Researcher: A tryptophan sits in a loop of this target, right beside a lysine, and the starting antibody Fv is modelled against both. The target is a helix-turn-helix domain protein from Bacillota, possibly just one domain of it.

Target sequence: MDNKNIIRELRVKRGLSQEELAEKVYVTRQAVSRWENGDTVPNTETLKLLSVLFEVSINTILGSPRKLICQCCGMPLDDSVLSREADGTFNEDYCKWCYTDGKYVYSSLDELIDFLADHISNEQFTSEQAREYLSKTLPELSHWKK

Starting Fv: VH: EVQLVQSGAEVKKPGASVKVSCKASGYELTFSHTYWVRQAPGQGLEWIGEIWDFYGFSNFNEKFKSRATLTVDTSTSTAYLELSSLRSEDTAVYYCARDETDTYWGQGTLVTVSS VL: DIQMTQSPSSLSASVGDRVTITCKASQNIRLFLAWFQQKPGKAPKGLIRSADYLYSGVPSRFSGSGSGTDFTLTISSLQPEDFATYYCQQESPFGSTFGQGTKVEIK

This is the structural model for those sequences.
Amino acid sequence: MDNKNIIRELRVKRGLSQEELAEKVYVTRQAVSRWENGDTVPNTETLKLLSVLFEVSINTILGSPRKLICQCCGMPLDDSVLSREADGTFNEDYCKWCYTDGKYVYSSLDELIDFLADHISNEQFTSEQAREYLSKTLPELSHWKK
Amino acid sequence: EVQLVQSGAEVKKPGASVKVSCKASGYELTFSHTYWVRQAPGQGLEWIGEIWDFYGFSNFNEKFKSRATLTVDTSTSTAYLELSSLRSEDTAVYYCARDETDTYWGQGTLVTVSS
Amino acid sequence: DIQMTQSPSSLSASVGDRVTITCKASQNIRLFLAWFQQKPGKAPKGLIRSADYLYSGVPSRFSGSGSGTDFTLTISSLQPEDFATYYCQQESPFGSTFGQGTKVEIK
Repeated sequence: MDNKNIIRELRVKRGLSQEELAEKVYVTRQAVSRWENGDTVPNTETLKLLSVLFEVSINTILGSPRKLICQCCGMPLDDSVLSREADGTFNEDYCKWCYTDGKYVYSSLDELIDFLADHISNEQFTSEQAREYLSKTLPELSHWKK
Repeated sequence: EVQLVQSGAEVKKPGASVKVSCKASGYELTFSHTYWVRQAPGQGLEWIGEIWDFYGFSNFNEKFKSRATLTVDTSTSTAYLELSSLRSEDTAVYYCARDETDTYWGQGTLVTVSS
Repeated sequence: DIQMTQSPSSLSASVGDRVTITCKASQNIRLFLAWFQQKPGKAPKGLIRSADYLYSGVPSRFSGSGSGTDFTLTISSLQPEDFATYYCQQESPFGSTFGQGTKVEIK
């Protein structure tokens, strides 16, 4: 229910009719109509085509059912901060600051902790508290868990 | 559809404070990244600072760090910029902005600081 | 502290012209640069993020390129609605700066 209007919004923003969208992703107009009414959900292959066409993540198309976090630095992710692969497709595991041009930016966990502690601390969350928090949470992220 | 609606124009005296609001409609601010920009008359854009609601931290242009405070009230989907110790050179249009799939900007709030 | 320098500060052009605006960062910012358009009395409008990624709804005549310290915004065929001031912005999760702007005027 909550995600049925997202495809419609993306289509209308691009100035596409249901038929034009259907042609671009190789389905019938009736299939597009059923998605937009909430009767069906696009299959995996069609979601990939919609993601490329609309330049948004599959998670966004589905109404953001997963709360994505960067597996390197732990920051929450939306489409504006998601990393991209060299071919321009989204990588939903990393933010664009941790994974750029097919390469990981930080070479060690200590390097990342030093950087983050300097930048996320404030009056309510001191540099020492930030280091302690990051030292406990970041090693559990898949990027560092080896 | 996301819209950012800012509070109305303000006239302040030097030394006072101003609090500009930015209300978001059509979405929840719990994953919001909101930033603030100002533009003095006839001048370019100047980045003031940003707030990440999820981590509860703010980051500022060094120029404003001692005088600016950013907050978010998630119950009302409203972000706030407070700027203290106002001077005449703080006269500007103040904008809130968000980036997601697209960029969204408030309509701007004129703050005039004069004696 | 990163400084962003745009060139030129202003230019005059005709409808149909190819327009190129450059932005130079004082240090390596990799791909983390955005471009904005602003018309008088209006809020800025996002054009490009991450050096070359067009925001949704931005016409394909706009393109961005560059990495490291040197970046370019190109308008392949200037349209009447493109007369505006353009700004680059260094993207960061932890602080940012704008270039001083480039005014594109009708010749």

Modeller: Those are the target's Trp97 and Lys96, with numbering sequential along each chain, VH and VL included. Every structure and binding effect here is computed, and none is measured. Each mutant is built on the best design so far, the incumbent, and compared with it.

Researcher: Would VH serine 32 to leucine, in CDR-H1, count as affinity-maturing?

Modeller: No, it erodes predicted affinity. Ser32 has no stable contact with the target, and the mutant has no reliable placement, so the contacts offer no explanation.

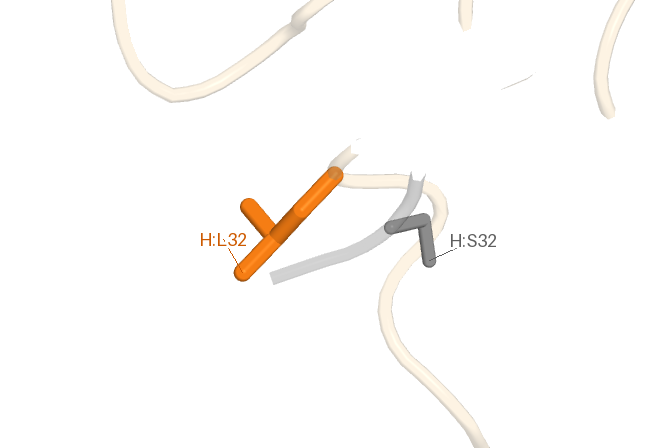
VH serine 32 to leucine, overlaid on the earlier pose, with the old side chain gray, the new one orange, and no target residue (blue in these close-ups) near enough to draw. Each close-up shows one of several predicted models, with close polar atoms joined by dashes; the text counts only contacts that most of the models share.

Researcher: Could VL leucine 31 to serine, in CDR-L1, boost binding?

Modeller: No, it likely reduces binding. Leu31 only grazes the target's Thr100 and Asp101, yet with the small, polar serine the complex becomes uncertain. So light a contact hardly accounts for that.

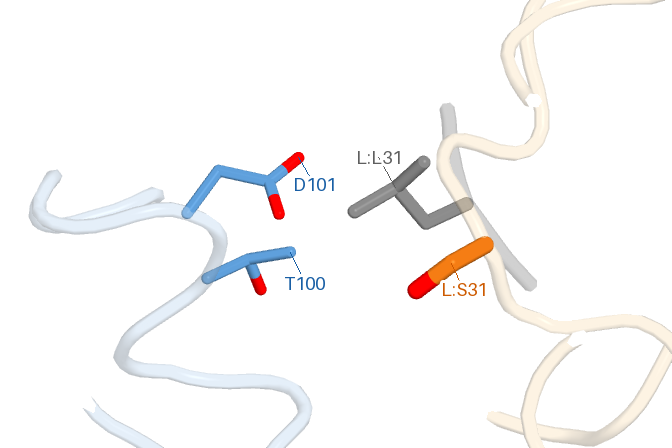
VL leucine 31 to serine, with the target's Thr100 and Asp101.

Researcher: Do three VH edits together, serine 32 to leucine, phenylalanine 57 to valine and glutamate 100 to glycine, sacrifice binding strength?

Modeller: Yes, predicted strength is sacrificed. In the incumbent, Ser32 has no stable contact, Phe57 in CDR-H2 rests on the target's Ile120, and Glu100 in CDR-H3 lies near the target's similarly charged Asp78. The mutant has no dependable binding position. Leu32 is already unfavorable alone on this background, so the other edits cannot be judged.

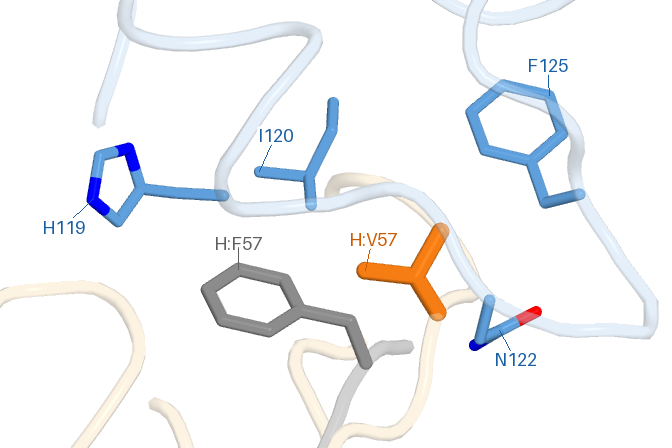
VH phenylalanine 57 to valine, with the target's His119, Ile120, Asn122 and Phe125.

Researcher: Does combining VH histidine 33 to glutamine, VH aspartate 102 to glutamate and VL phenylalanine 32 to leucine undermine what the incumbent does well?

Modeller: Yes, the prediction is that it does. His33 has no regular partner, but Asp102 forms a salt bridge with the target's Lys13, and Phe32 lies against the target's Lys96, Trp97 and Thr100. Lengthening the acid or removing the flat ring could each spoil a fit, but the mutant's placement is too uncertain to tell.

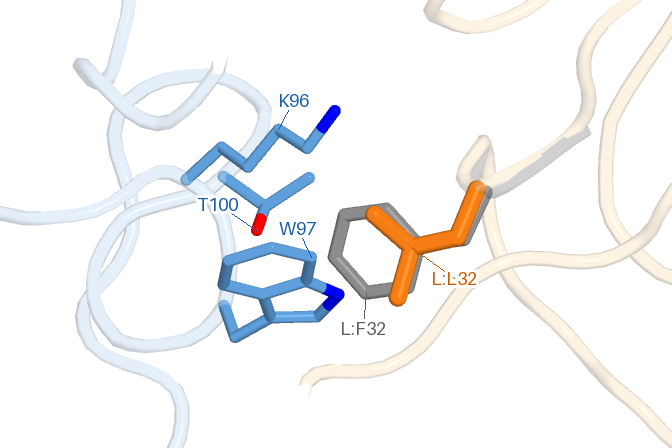
VL phenylalanine 32 to leucine, overlaid on the earlier pose, with the target's Lys96, Trp97 and Thr100.

Researcher: What does VL leucine 31 to lysine do to predicted binding?

Modeller: Decline. Lysine might seem a natural partner for the target's Asp101, which Leu31 brushes along with Thr100, but no credible complex emerges to show such a pairing. The starting design remains the incumbent.

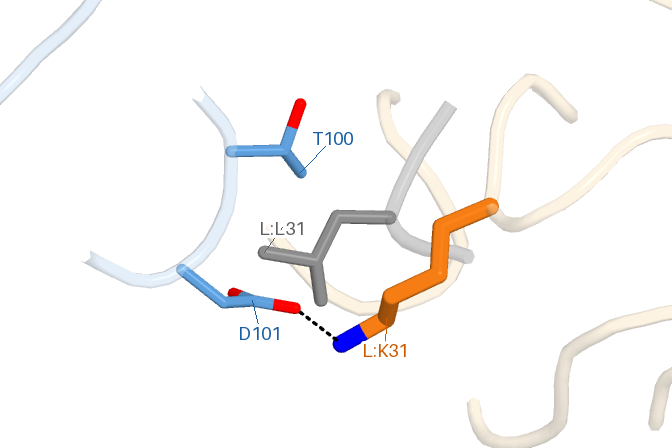
VL leucine 31 to lysine, with the target's Thr100 and Asp101.

Researcher: Would VH histidine 33 to glutamine, VL leucine 31 to serine and VL proline 93 to methionine together mature affinity?

Modeller: Yes, predicted affinity matures, and all three carry forward. Gln33 still has no stable contact, and Ser31 grazes the same residues as leucine. In CDR-L3, Pro93 touches the target's Trp97, while the longer, flexible Met93 also reaches Phe115. Methionine suits aromatic neighbors, but no edit can take the credit alone.

The pose also shifts. VL Glu91 gains a backbone hydrogen bond with the target's Trp97, and VL Arg49 leaves the target's Ser80 and nears the like charge of Arg84. Two salt bridges disappear, from VH Asp102 to the target's Lys13 and from VL Asp52 to its Arg84.

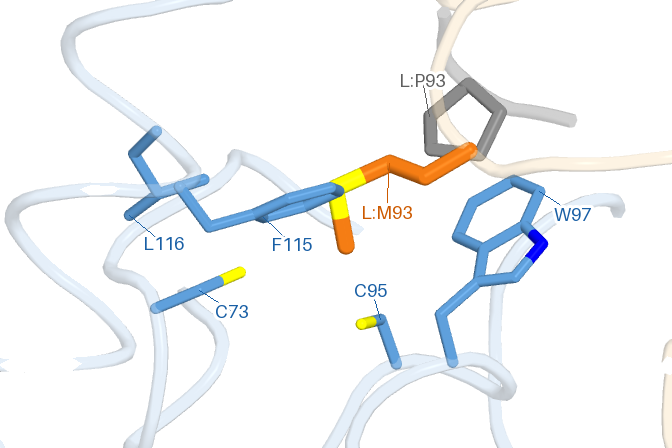
VL proline 93 to methionine, with the target's Cys73, Cys95, Trp97, Phe115 and Leu116.

Researcher: Could VL phenylalanine 94 to leucine, in CDR-L3, strengthen binding?

Modeller: No, predicted binding falls sharply. Phe94 nestles against Phe115, Leu116, His119 and Ile120 on a target helix, and the mutant finds no convincing position. Leucine is still hydrophobic, so I infer that this patch needs the ring's size and flat face.

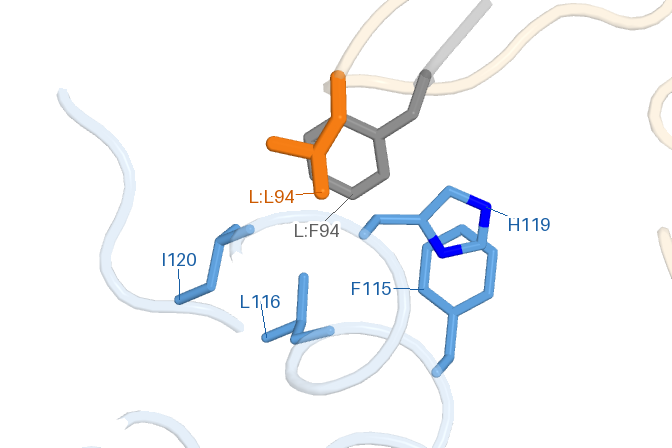
VL phenylalanine 94 to leucine, with the target's Phe115, Leu116, His119 and Ile120.

Researcher: Does pairing VL arginine 30 to glycine with VL serine 31 to aspartate cost binding strength?

Modeller: Yes, the prediction is weaker. Arg30 leans on the target's Val105, and Ser31 skims its Thr100 and Asp101. Glycine removes the side chain, while aspartate brings one acid near another. Either might hurt, but the mutant's pose is unresolved.

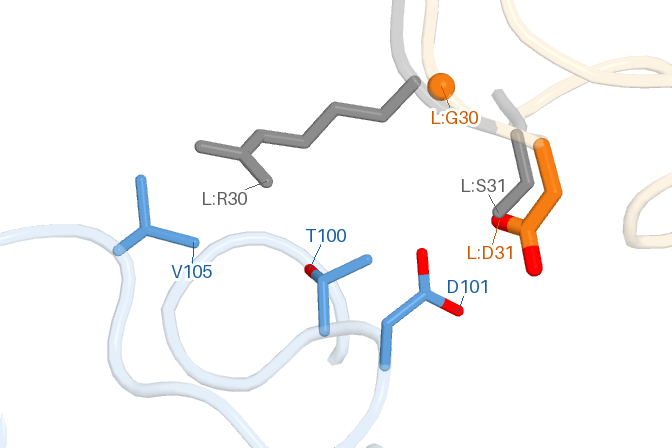
VL arginine 30 to glycine and serine 31 to aspartate, with the target's Thr100, Asp101 and Val105.

Researcher: Does VH tyrosine 55 to tryptophan, in CDR-H2, undermine the incumbent?

Modeller: No, it builds on its predicted binding and becomes the new incumbent. Tyr55 touches the target's Met75 and Pro76 and hydrogen bonds to the Met75 backbone. Trp55 gives up that bond and Pro76, keeps Met75 and reaches Ile120. Spanning a loop and a helix with a larger hydrophobic ring appears to be worth more than the polar contact.

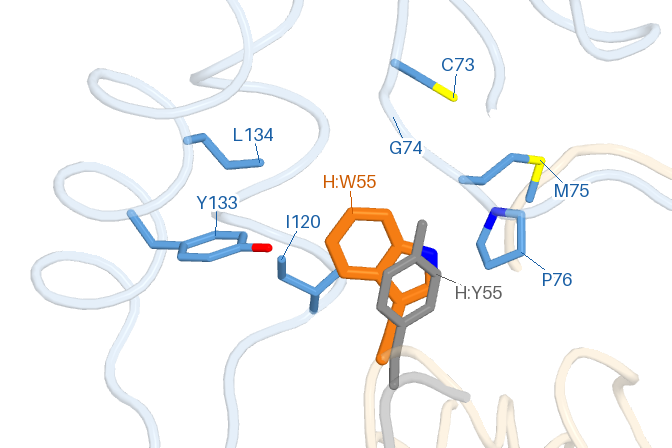
VH tyrosine 55 to tryptophan, with the target's Cys73, Gly74, Met75, Pro76, Ile120, Tyr133 and Leu134.

Researcher: What is the forecast for VH phenylalanine 57 to arginine with VL serine 92 to phenylalanine?

Modeller: Decline, and a steep one. Phe57 covers the target's His119 and Ile120, while Ser92 only brushes its Trp97. The mutant cannot be placed reliably. A charge beside Ile120 or new bulk beside Trp97 could be responsible, and this pair doesn't separate them.

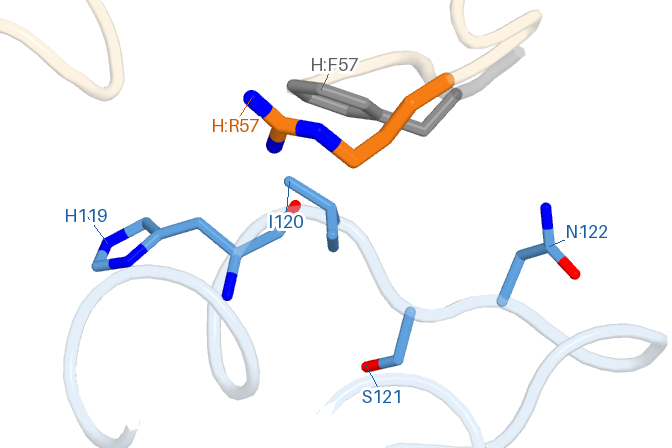
VH phenylalanine 57 to arginine, overlaid on the earlier pose, with the target's His119, Ile120, Ser121 and Asn122.

Researcher: Would VH threonine 101 to proline, in CDR-H3, be affinity-maturing?

Modeller: No, predicted affinity stays about flat, and the incumbent stands. Thr101 lightly touches the target's Glu55, Val56 and Asp79, whereas Pro101 grazes only Asp79. Such faint contacts probably leave little to lose.

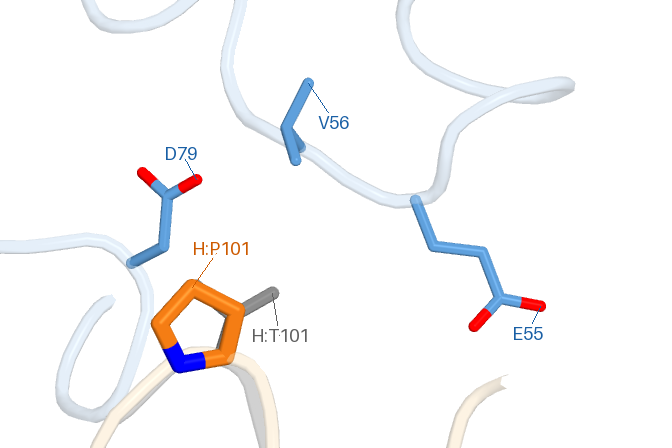
VH threonine 101 to proline, with the target's Glu55, Val56 and Asp79.

Researcher: Could VH serine 32 to leucine with VH phenylalanine 57 to valine boost this incumbent's binding?

Modeller: Yes, it likely boosts binding, and both are kept. Ser32 just reaches the target's Asp78, whereas Leu32 settles against Pro76, Asp78 and Val81. The smaller Val57 releases the target's His119 but holds Ile120. Nearby, VH Phe54 picks up the target's Gly74 and VH Trp55 its Leu116.

Leucine fares worse on the starting design, both alone and in a set with Val57, so its value seems to depend on the surrounding residues and pose. Here the credit belongs to the pair.

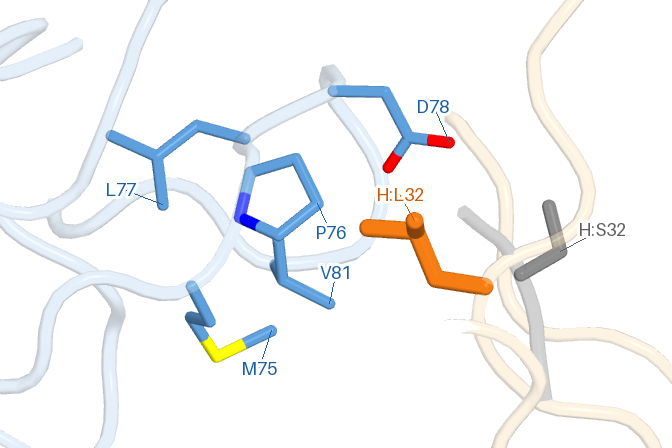
VH serine 32 to leucine, with the target's Met75, Pro76, Leu77, Asp78 and Val81.

Researcher: Does VH glutamate 100 to glycine, by itself, sacrifice strength?

Modeller: No, predicted strength improves, and the edit is kept. Glu100 holds a negative charge near the target's Asp78. Gly100 has none, and its backbone hydrogen bonds to that of the target's Ser80. Relieving repulsion probably lets the loop settle closer. Elsewhere, VH Tyr27 gains the target's Met1, and VL Tyr53 gains its Gly88 while losing a hydrogen bond to Arg84.

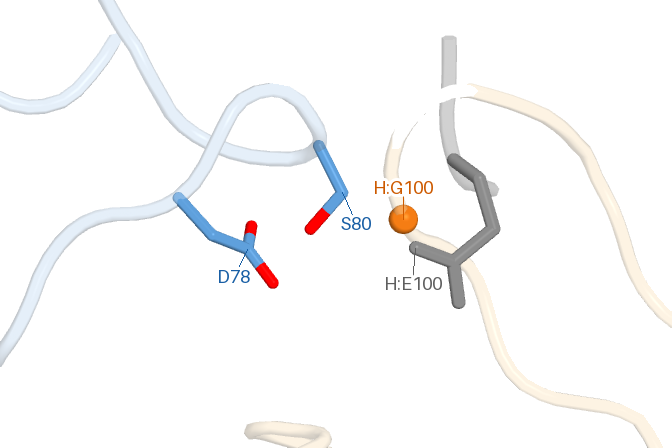
VH glutamate 100 to glycine, with the target's Asp78 and Ser80.

Researcher: Does VL glycine 95 to threonine, in CDR-L3, undermine what is already working?

Modeller: Yes, predicted binding weakens. Neither residue contacts the target consistently, and VL Met93 even gains a contact with the target's Phe115, so contacts don't explain it. Perhaps glycine permits a backbone shape that helps position its neighbor Phe94.

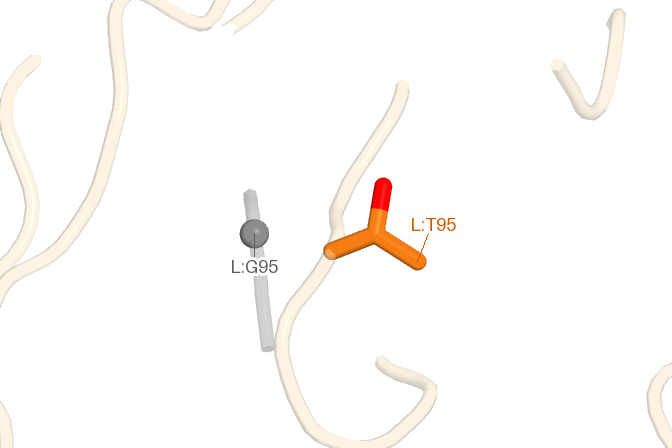
VL glycine 95 to threonine, with no target residue near enough to draw.

Researcher: Give me a verdict on the predicted effect of VH threonine 103 to serine.

Modeller: Decline. Neither side chain has a stable target contact, yet VH Tyr27 loses the target's Met1, VH Leu32 its Leu77, and VL Tyr53 its Gly88. Threonine's extra methyl may brace CDR-H3 and support the interface indirectly.

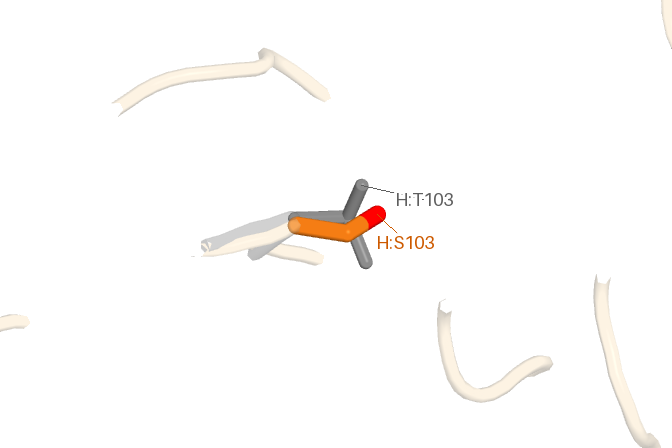
VH threonine 103 to serine, with the old binder overlaid on the new pose and no target residue near enough to draw.

Researcher: Would VH glycine 100 to tyrosine, VH aspartate 102 to tryptophan and VL arginine 30 to lysine together mature affinity?

Modeller: No, predicted affinity erodes badly. Tyr100 rests on the target's Ser80 in place of glycine's backbone bond. Asp102 again pairs with the target's Lys13 in this incumbent, but Trp102 finds no partner. Lys30 keeps only a faint hold on the target's Val105, and VL Tyr53 loses its Gly88 contact. Trading specific polar bonds for bulk looks costly, though the blame can't be divided.

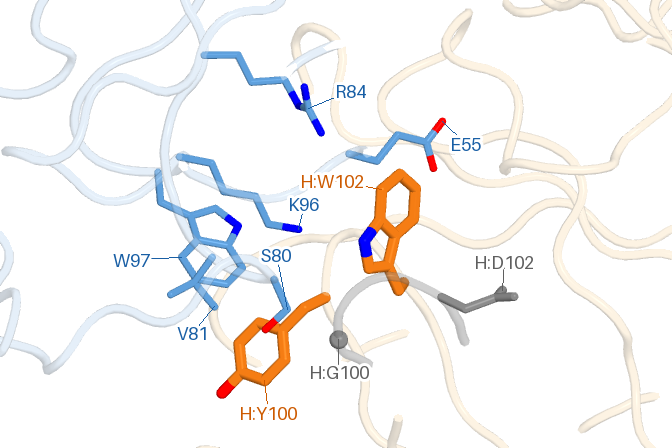
VH glycine 100 to tyrosine and aspartate 102 to tryptophan, with the old binder overlaid on the new pose and the target's Glu55, Ser80, Val81, Arg84, Lys96 and Trp97.

Researcher: Could VH glycine 56 to asparagine with VH threonine 101 to proline boost binding?

Modeller: No, it likely reduces binding. Gly56 has no stable contact, and Asn56 merely brushes the target's Asn122. Thr101 now sits against the target's Val56, Thr60 and Asp79, and proline drops Thr60. VH Tyr27 also loses the target's Met1. Proline is neutral on an earlier incumbent, but threonine's contacts are firmer here, so either edit could be responsible.

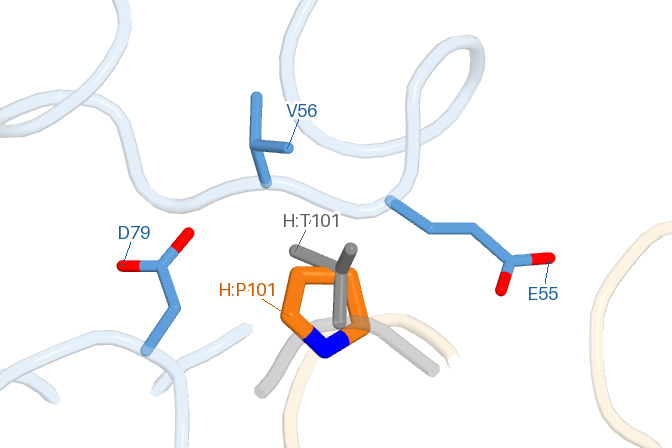
VH threonine 101 to proline, with the old binder overlaid on the new pose and the target's Glu55, Val56 and Asp79.

Researcher: Which design comes out best overall?

Modeller: The incumbent carrying VH Leu32, Gln33, Trp55, Val57 and Gly100, with VL Ser31 and Met93. Its predicted binding is far better than the starting design's, and its interface is modelled with confidence.

Final Fv: VH: EVQLVQSGAEVKKPGASVKVSCKASGYELTFLQTYWVRQAPGQGLEWIGEIWDFWGVSNFNEKFKSRATLTVDTSTSTAYLELSSLRSEDTAVYYCARDGTDTYWGQGTLVTVSS VL: DIQMTQSPSSLSASVGDRVTITCKASQNIRSFLAWFQQKPGKAPKGLIRSADYLYSGVPSRFSGSGSGTDFTLTISSLQPEDFATYYCQQESMFGSTFGQGTKVEIK

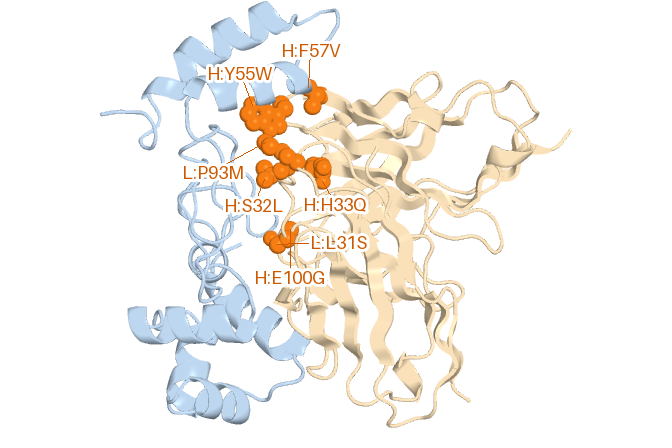
The whole final complex, with the target pale blue, the binder pale orange and side chains that differ from the start as orange spheres.

Researcher: What does this target want from a binder?

Modeller: The predictions favor hydrophobic cover for the target's helix from Phe115 to Ile120, with an aromatic ring at VL 94, tryptophan at VH 55 and a nonpolar residue at VH 57. That tryptophan joins VH Trp52 and Phe54 around the target's Met75, and VH Leu32 covers the neighboring loop in this pose. The target's Trp97 is met by VL Phe32 and Met93.

Among polar contacts, the favored design keeps acids at VL 91 and VH 102, opposite the target's Lys96 and Lys13, and glycine at VH 100 for the backbone bond to its Ser80. The predictions discourage an acid near the target's Asp78, leucine at VL 94 and, less certainly, bulky rings at VH 100 and 102. They also favor keeping VL Gly95 and VH Thr103, which seem to matter without any steady contact of their own.